The target is the VRR-NUC domain-containing protein from *Gemmata massiliana*, of which this sequence may be one domain: MGMKIPRNVADDCLRLAGIDPLEGASESEFQAQLVREAKRLGWECYHTHDSRRSEAGFPDLVLIRGPVLIVAELKVKRNKPTAAQVKWLELFAGAGARAFHWRPENWAEIVEQLRAA

The starting binder, a small helical protein of 93 residues: GRRRRRRRRRELEEVLKRLKGFSKKEVREVMSELLIKGIIIARRRSGKDRERRKKIIRKVVRLMKLLARYLSSSEQRATIYEVVDVGYRQLDQ

Structure prediction before any mutation:
Amino acid sequence: MGMKIPRNVADDCLRLAGIDPLEGASESEFQAQLVREAKRLGWECYHTHDSRRSEAGFPDLVLIRGPVLIVAELKVKRNKPTAAQVKWLELFAGAGARAFHWRPENWAEIVEQLRAA
Amino acid sequence: GRRRRRRRRRELEEVLKRLKGFSKKEVREVMSELLIKGIIIARRRSGKDRERRKKIIRKVVRLMKLLARYLSSSEQRATIYEVVDVGYRQLDQ
Repeated sequence: MGMKIPRNVADDCLRLAGIDPLEGASESEFQAQLVREAKRLGWECYHTHDSRRSEAGFPDLVLIRGPVLIVAELKVKRNKPTAAQVKWLELFAGAGARAFHWRPENWAEIVEQLRAA
Repeated sequence: GRRRRRRRRRELEEVLKRLKGFSKKEVREVMSELLIKGIIIARRRSGKDRERRKKIIRKVVRLMKLLARYLSSSEQRATIYEVVDVGYRQLDQ
């Protein structure tokens, strides 16, 4: 009999209570929670580790599940995507990927996208 | 509107479904974790503003009470109310 309790049950409860566990979160904290949820829902996940060694503006996160490709640029607080980042999102969208600029406030939409076939 | 209400209802049903399978000990652990996280968040976001801190903790207590109302196990409900009582003591500070 499994004795492990999923660690995200309390976070789901906080959200139900109207308390965003990601409010004030760093980009890395937001990314980590997103990747954990994506993996739980069956996505293969890649994130860039060192932007200095990547093309300027390449998306932070690449998610693949079956035939679906999601790319996402993650921002927190008042930060906005750069022009290079917007360009990359548009290029991926034109190539058939689902391309997003995501913020913690978009969590409900993020989960909807991760669940969609 | 209707879509936001349906999404919230689905999220609630998913949490209840997971809780219904939990033992008394597991329910206590999750509710305690919820309350502890709520207190930590309240302190972080409120600084020395006591009323804002209490407002956040009240939201957590109200959710625990809501969950208890939907759970059919009297053991689980009683366990949740043990944690609710701890939450009330936090509000008295």

The structures and the rankings here were all computed and none was measured, so every effect on binding is a prediction.

The first design carried three edits: R8M and L34P, on helices 1 and 2 of the binder, and V30I, also on helix 2. It ranked about the same as the starting design, which stayed the best design so far. The binder's Arg8 had hydrogen-bonded to the backbone of the target's Leu16 and lain against that residue; Met8 kept only a faint touch. Pro34 gave up Leu34's contact with the target's Leu14 but kept Cys13 and added Ala10. Ile30 reached Ile5 and Pro6 as well as Val9. The wider reach of Ile30 may have offset what was lost at position 8, but three edits together cannot show that.

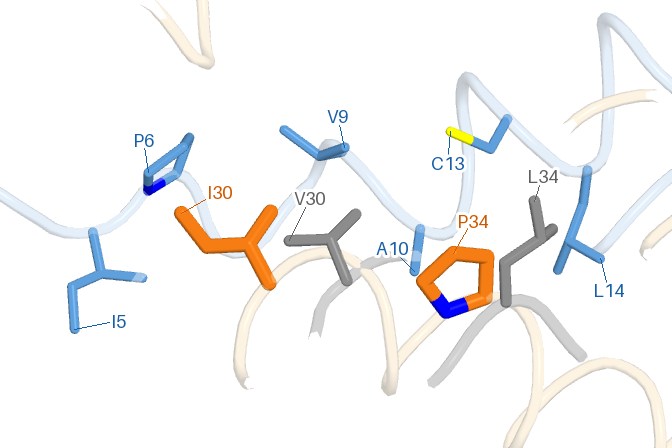
L34P and V30I, with the old side chains in gray, the new ones in orange and the target's Ile5, Pro6, Val9, Ala10, Cys13 and Leu14 in blue. In every panel, a dashed line is a polar contact in that particular model; the text goes by what most predictions agree on, which may be fewer bonds.

The next design combined R28Y and L34F, both on helix 2. The ranking was essentially unchanged, and the starting design was kept. Position 28 met nothing on the target with either side chain. Leu34 had nestled against the target's Cys13 and Leu14, and the larger Phe34 held both while also reaching Ala10 and Ala17. More contact brought no predicted gain, perhaps because Leu34 already filled this greasy patch well enough.

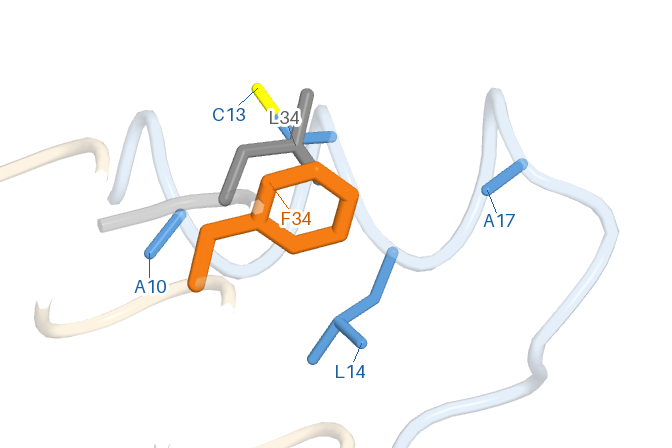
L34F, beside the target's Ala10, Cys13, Leu14 and Ala17.

E82R then swapped a negative side chain for a positive one on helix 4. Predicted affinity barely moved, so the best design so far was still the starting one. Neither Glu82 nor Arg82 came within steady reach of the target, which is probably why even a full reversal of charge mattered so little.

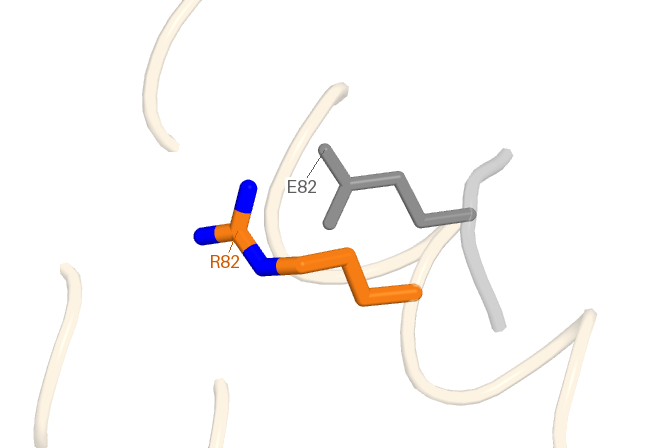
E82R on helix 4, with no target residue close enough to be drawn.

S32G removed a small polar side chain from helix 2. This design also ranked level with the starting design, which remained in place. Residue 32 made no lasting contact with the target before or after, so the interface had little to lose there.

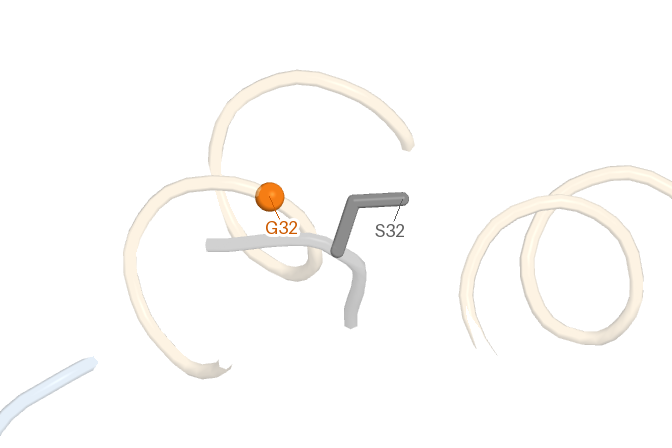
S32G on helix 2, with no target residue close enough to be drawn.

Three edits came next: R10D on helix 1, L34H on helix 2 and L63Y on helix 3. The design ranked far worse and was dropped. Before the edits, the binder's Arg10 sat near the target's Arg115, a pairing of like charges; Leu34 lay against Cys13 and Leu14; and Leu63 covered Cys13, Leu16 and Ala17. The model could not place the edited binder reliably, so there are no new contacts to compare. Putting polar groups at two greasy positions is a plausible cause, but the three edits were never separated.

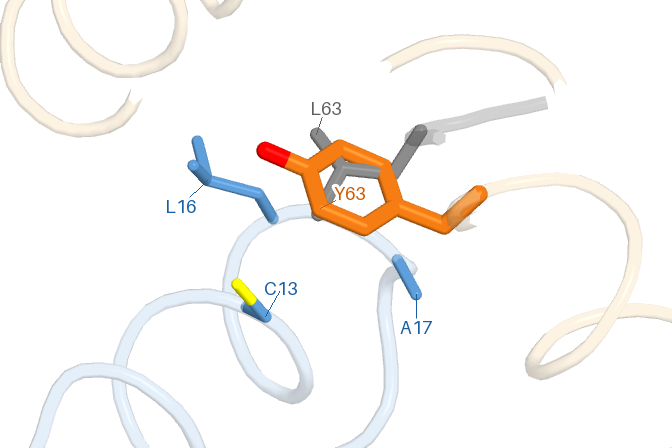
L63Y on helix 3, beside the target's Cys13, Leu16 and Ala17.

Q90H changed one polar side chain for another near the end of helix 4. The outcome was a tie, and the starting design stayed on as the best so far. Neither Gln90 nor His90 held any contact with the target, which fits the flat result.

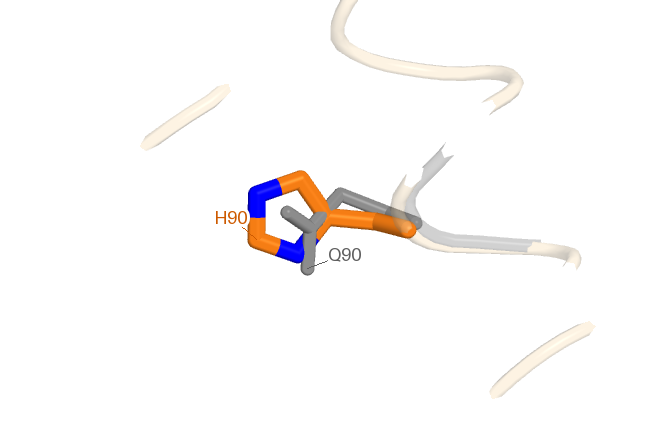
Q90H on helix 4, with the old binder laid onto the new pose and no target residue close enough to be drawn.

On helix 1, R7K and R10A were made together. They left the ranking about where it was, and neither was carried forward. The binder's Arg7 had rested on the target's Ala108, a contact that Lys7 did not keep. Arg10 had only a like-charged neighbor, the target's Arg115, and Ala10 met nothing. Relief from that repulsion may have balanced the lost contact, though the pair of edits cannot settle it.

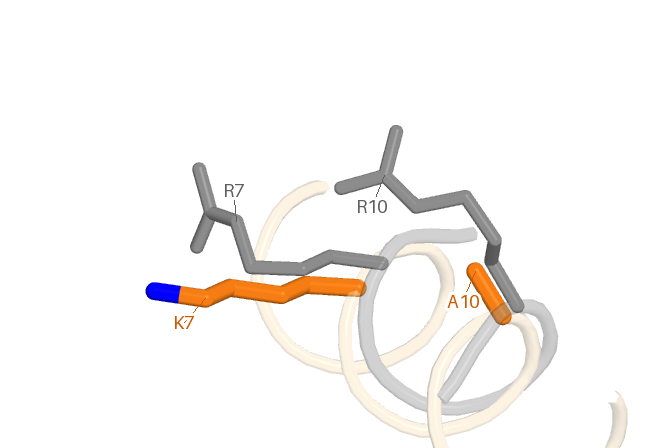
R7K and R10A on helix 1, with the old binder laid onto the new pose and no target residue close enough to be drawn.

The following design held R18E on helix 1, with E29D and G38Y on helix 2. It ranked worse, and the starting design was retained. Arg18 had touched the target's Val9 and formed a salt bridge with its Asp12. Glu18 still touched Val9, and also the target's Arg7, but the salt bridge was gone. Tyr38 gained Leu14, Ala17 and Ile19, where Gly38 had only grazed Leu14. Elsewhere, the binder's Arg45 lost its hydrogen bond to the backbone of Asp20. Position 29 met nothing either way. Placing a negative charge near Asp12 may have hurt, but the edits were not tested apart.

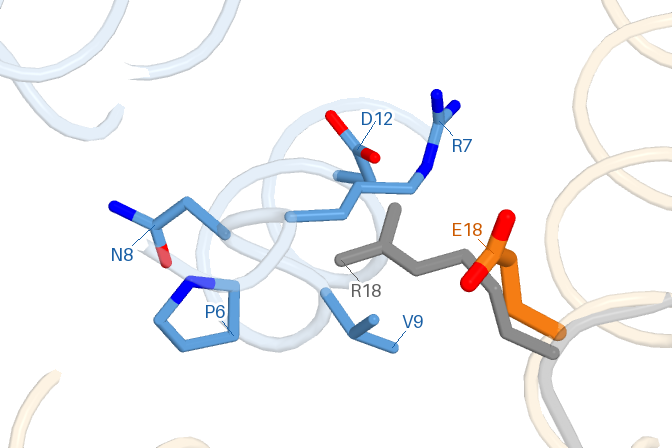
R18E on helix 1, near the target's Pro6, Arg7, Asn8, Val9 and Asp12.

E11L on helix 1, E33R on helix 2 and E82R on helix 4 were then combined. This design ranked better, and all three edits were carried forward. Glu11 had only brushed the target's Leu16, whereas Leu11 settled against both Leu16 and Asp12. Arg33 kept Glu33's contact with Ala10 and added Ile5 and the target's Arg7, although the last is a like charge. Since E82R alone had changed nothing earlier, the gain more likely came from position 11, position 33 or both. A greasy side chain facing Leu16 is a reasonable part of the explanation.

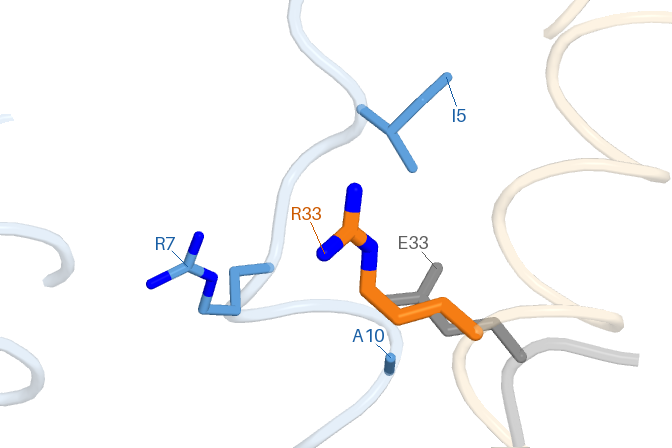
E33R on helix 2, beside the target's Ile5, Arg7 and Ala10.

On that new best design, V30I and K37R were tried together on helix 2. The result was no real change, and both edits were left out. Ile30 touched the target's Pro6 as well as Val9, the one residue Val30 had met. Arg37 kept both of Lys37's contacts, the salt bridge with Asp11 and the packing against Leu14. Because the positive charge was preserved, an even result at position 37 is unsurprising.

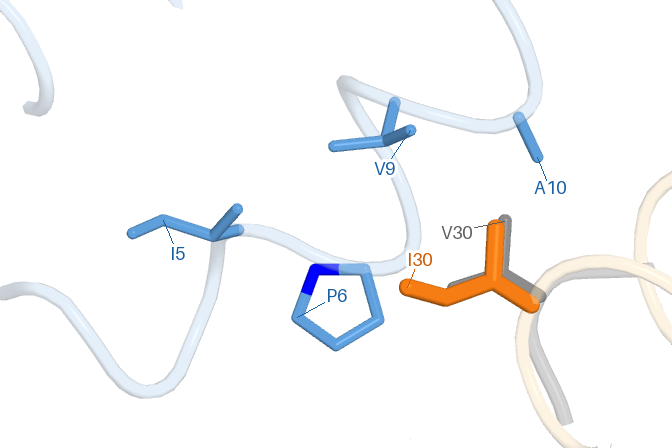
V30I on helix 2, near the target's Ile5, Pro6, Val9 and Ala10.

The next pair was V30A on helix 2 and R89Y on helix 4. Predicted affinity was higher, and this became the best design so far. Ala30 only skimmed the target's Val9, so the shorter side chain gave up contact, and residue 89 met nothing on the target before or after. The binder's Ile41 did gain a contact with Leu14. None of this clearly accounts for the improvement, and the two edits cannot be told apart.

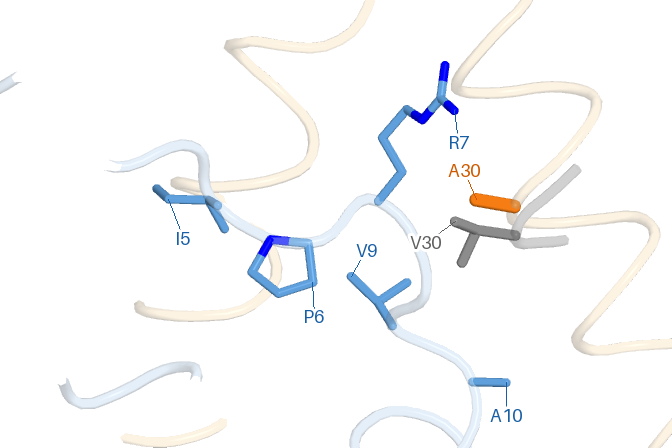
V30A on helix 2, near the target's Ile5, Pro6, Arg7, Val9 and Ala10.

F22M, in the loop after helix 1, was paired with K59R on helix 3. The design ranked worse, so neither edit was kept. Phe22 had lightly touched the target's Pro6 and Val9, and Met22 kept only a slight touch on Val9. Arg59 held Lys59's contact with Ile19. That points loosely toward position 22 as the source of the loss, but this design alone could not prove it.

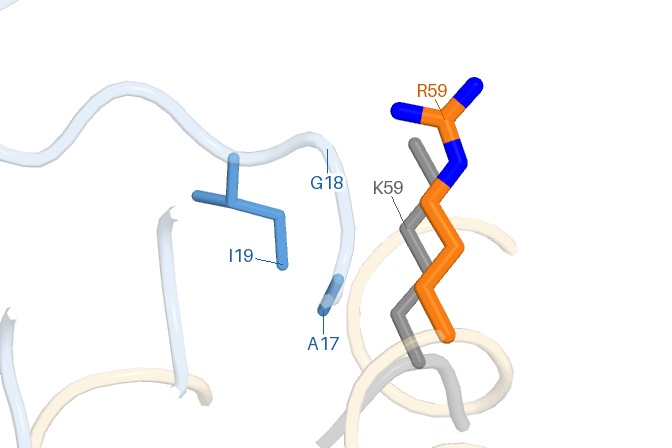
K59R on helix 3, near the target's Ala17, Gly18 and Ile19.

L11E, M64R and D92E, on helices 1, 3 and 4, were made at once. The design ranked far worse, and the previous best stood. Leu11 had been lying against the target's Asp12 and Leu16, while positions 64 and 92 had met nothing. With the edits in, the binder could not be placed dependably, so its new contacts are unknown. A negative charge at position 11, close to Asp12, is a likely contributor, although the other two edits came with it.

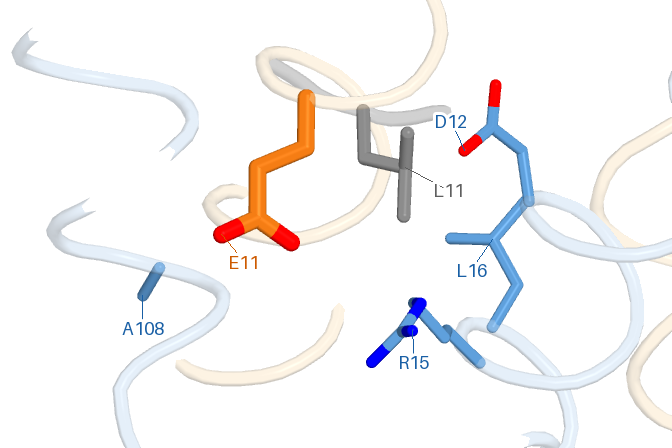
L11E on helix 1, with the variant laid onto the earlier design's pose beside the target's Asp12, Arg15, Leu16 and Ala108.

L11F on helix 1 was joined by L63T on helix 3. Together they ranked worse and were set aside. Phe11 kept the target's Leu16 but exchanged Asp12 for Arg15. Thr63 held Leu16 and Ala17 but lost Cys13. Threonine is smaller and more polar than leucine, which may have weakened that greasy contact, but the share owed to each edit is unknown.

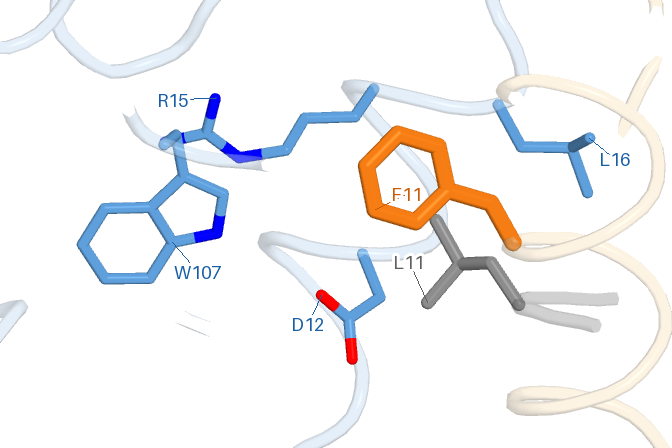
L11F on helix 1, beside the target's Asp12, Arg15, Leu16 and Trp107.

R45K was a single edit on helix 2 that kept the positive charge. Predicted affinity was lower, and Arg45 stayed. Both side chains formed a salt bridge with the target's Glu23 and lay against it. Only Arg45 also hydrogen-bonded to the backbone of Asp20. With nothing else edited, the loss of that hydrogen bond is the likeliest reason.

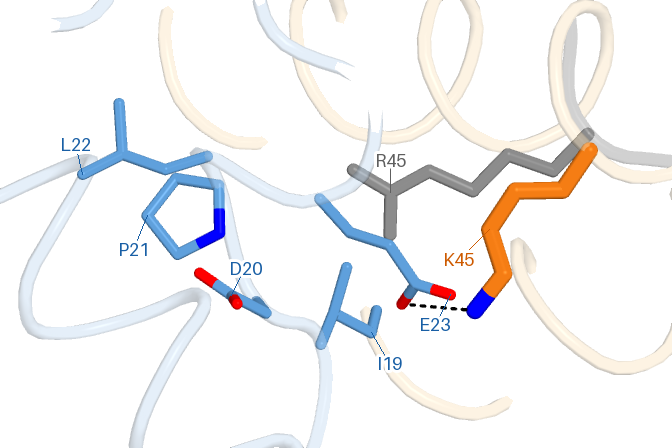
R45K on helix 2, beside the target's Ile19, Asp20, Pro21, Leu22 and Glu23.

F22D replaced the loop's aromatic side chain with a small, negatively charged one. The design ranked better and took over as the best design so far. Phe22 had made only light contact with the target's Pro6 and Val9, and Asp22 made none. The binder's Glu14 gained a salt bridge with the target's Arg7, while Arg18 lost its own with Asp12. One inference is that a greasy side chain earned little at this loosely covered spot, so a charged one could replace it without penalty; the contacts do not fully explain why the ranking rose.

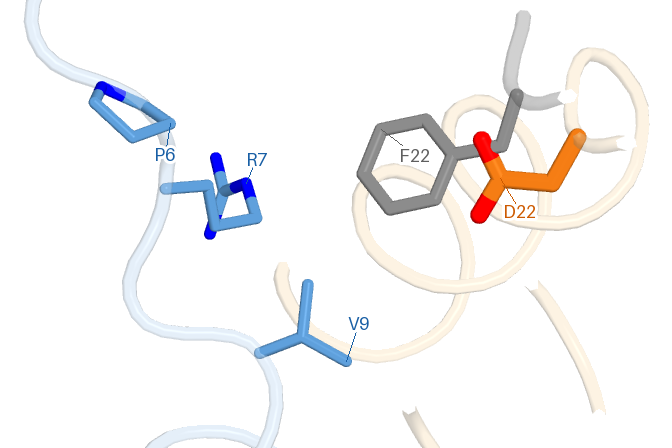
F22D in the loop after helix 1, near the target's Pro6, Arg7 and Val9.

K59R returned by itself, now on the design carrying Asp22. It ranked about the same, and Lys59 was kept. Lysine and arginine each rested on the target's Ile19, with the same charge and a similar length. This makes K59R a less likely culprit in its earlier pairing with F22M, though the background had changed.

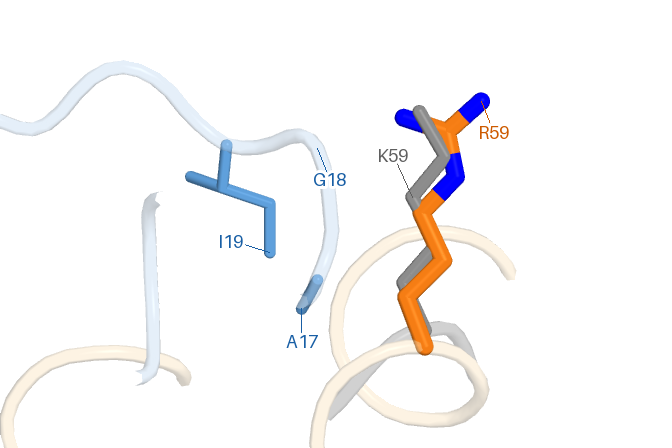
K59R on helix 3, near the target's Ala17, Gly18 and Ile19.

R33E, which restored the original residue, was combined with I36F, also on helix 2. The design ranked far worse, and the best design so far was unchanged. In that design Arg33 no longer held a steady contact with the target, while Glu33 rested on Ala10. Position 36 met nothing before or after. The contacts therefore do not explain so large a drop, and either edit could be responsible.

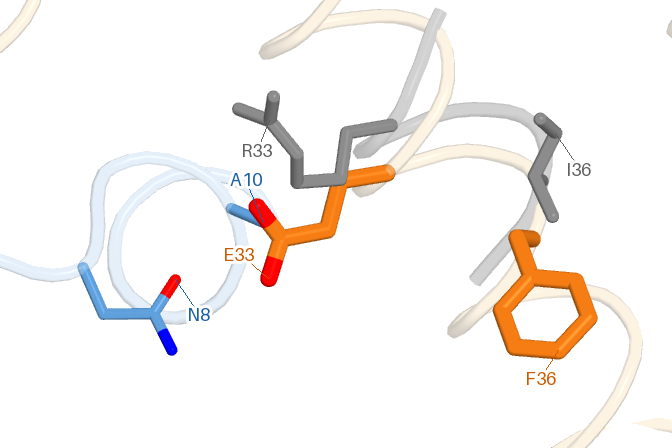
R33E and I36F on helix 2, near the target's Asn8 and Ala10.

The overall best was therefore the design with F22D added to E11L, E33R, E82R, V30A and R89Y, and it ranked far better than the starting design: GRRRRRRRRRLLEEVLKRLKGDSKKEVREAMSRLLIKGIIIARRRSGKDRERRKKIIRKVVRLMKLLARYLSSSEQRATIYRVVDVGYYQLDQ

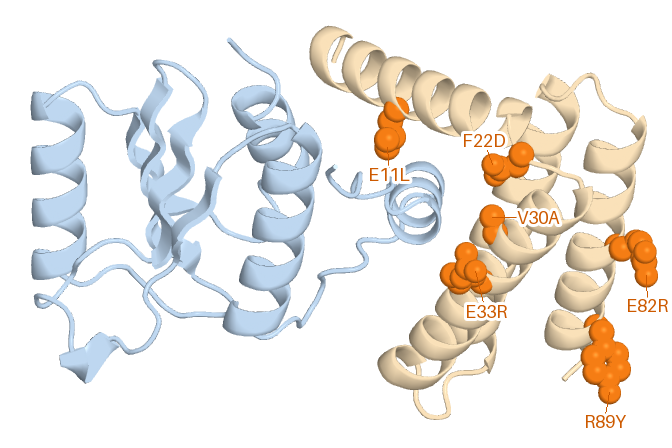
The whole final complex, with the target in pale blue, the binder in pale orange and the side chains that differ from the start shown as orange spheres.

The predictions favor a binder whose greasy side chains cover the target's Cys13, Leu14, Leu16 and Ala17. Leucines at positions 11, 12, 34 and 63 do much of this, with Ile41 beside Leu14 and Ile19. At position 11, leucine was in the better-ranked designs, while glutamate and phenylalanine each appeared in poorer ones, always with other edits. Position 34 seems to tolerate some change in shape, as proline and phenylalanine both held level; histidine appeared only in a design that failed badly.

Around this patch, the predictions favor charges that match the target. Position 45 wants arginine, the clearest single lesson, because lysine kept the salt bridge with Glu23 but ranked worse. Position 37 needs a positive side chain facing Asp11, and lysine or arginine seems to serve. Glu14 suits the target's Arg7 and Arg115. Arg18 looks preferable to glutamate, though that edit was never isolated.

More contact is not a goal in itself: Ile30 reached further without a gain, and Asp22 ranked better while touching nothing. What to avoid, as far as these predictions go, is polar or negative groups in the greasy patch and the loss of Arg45.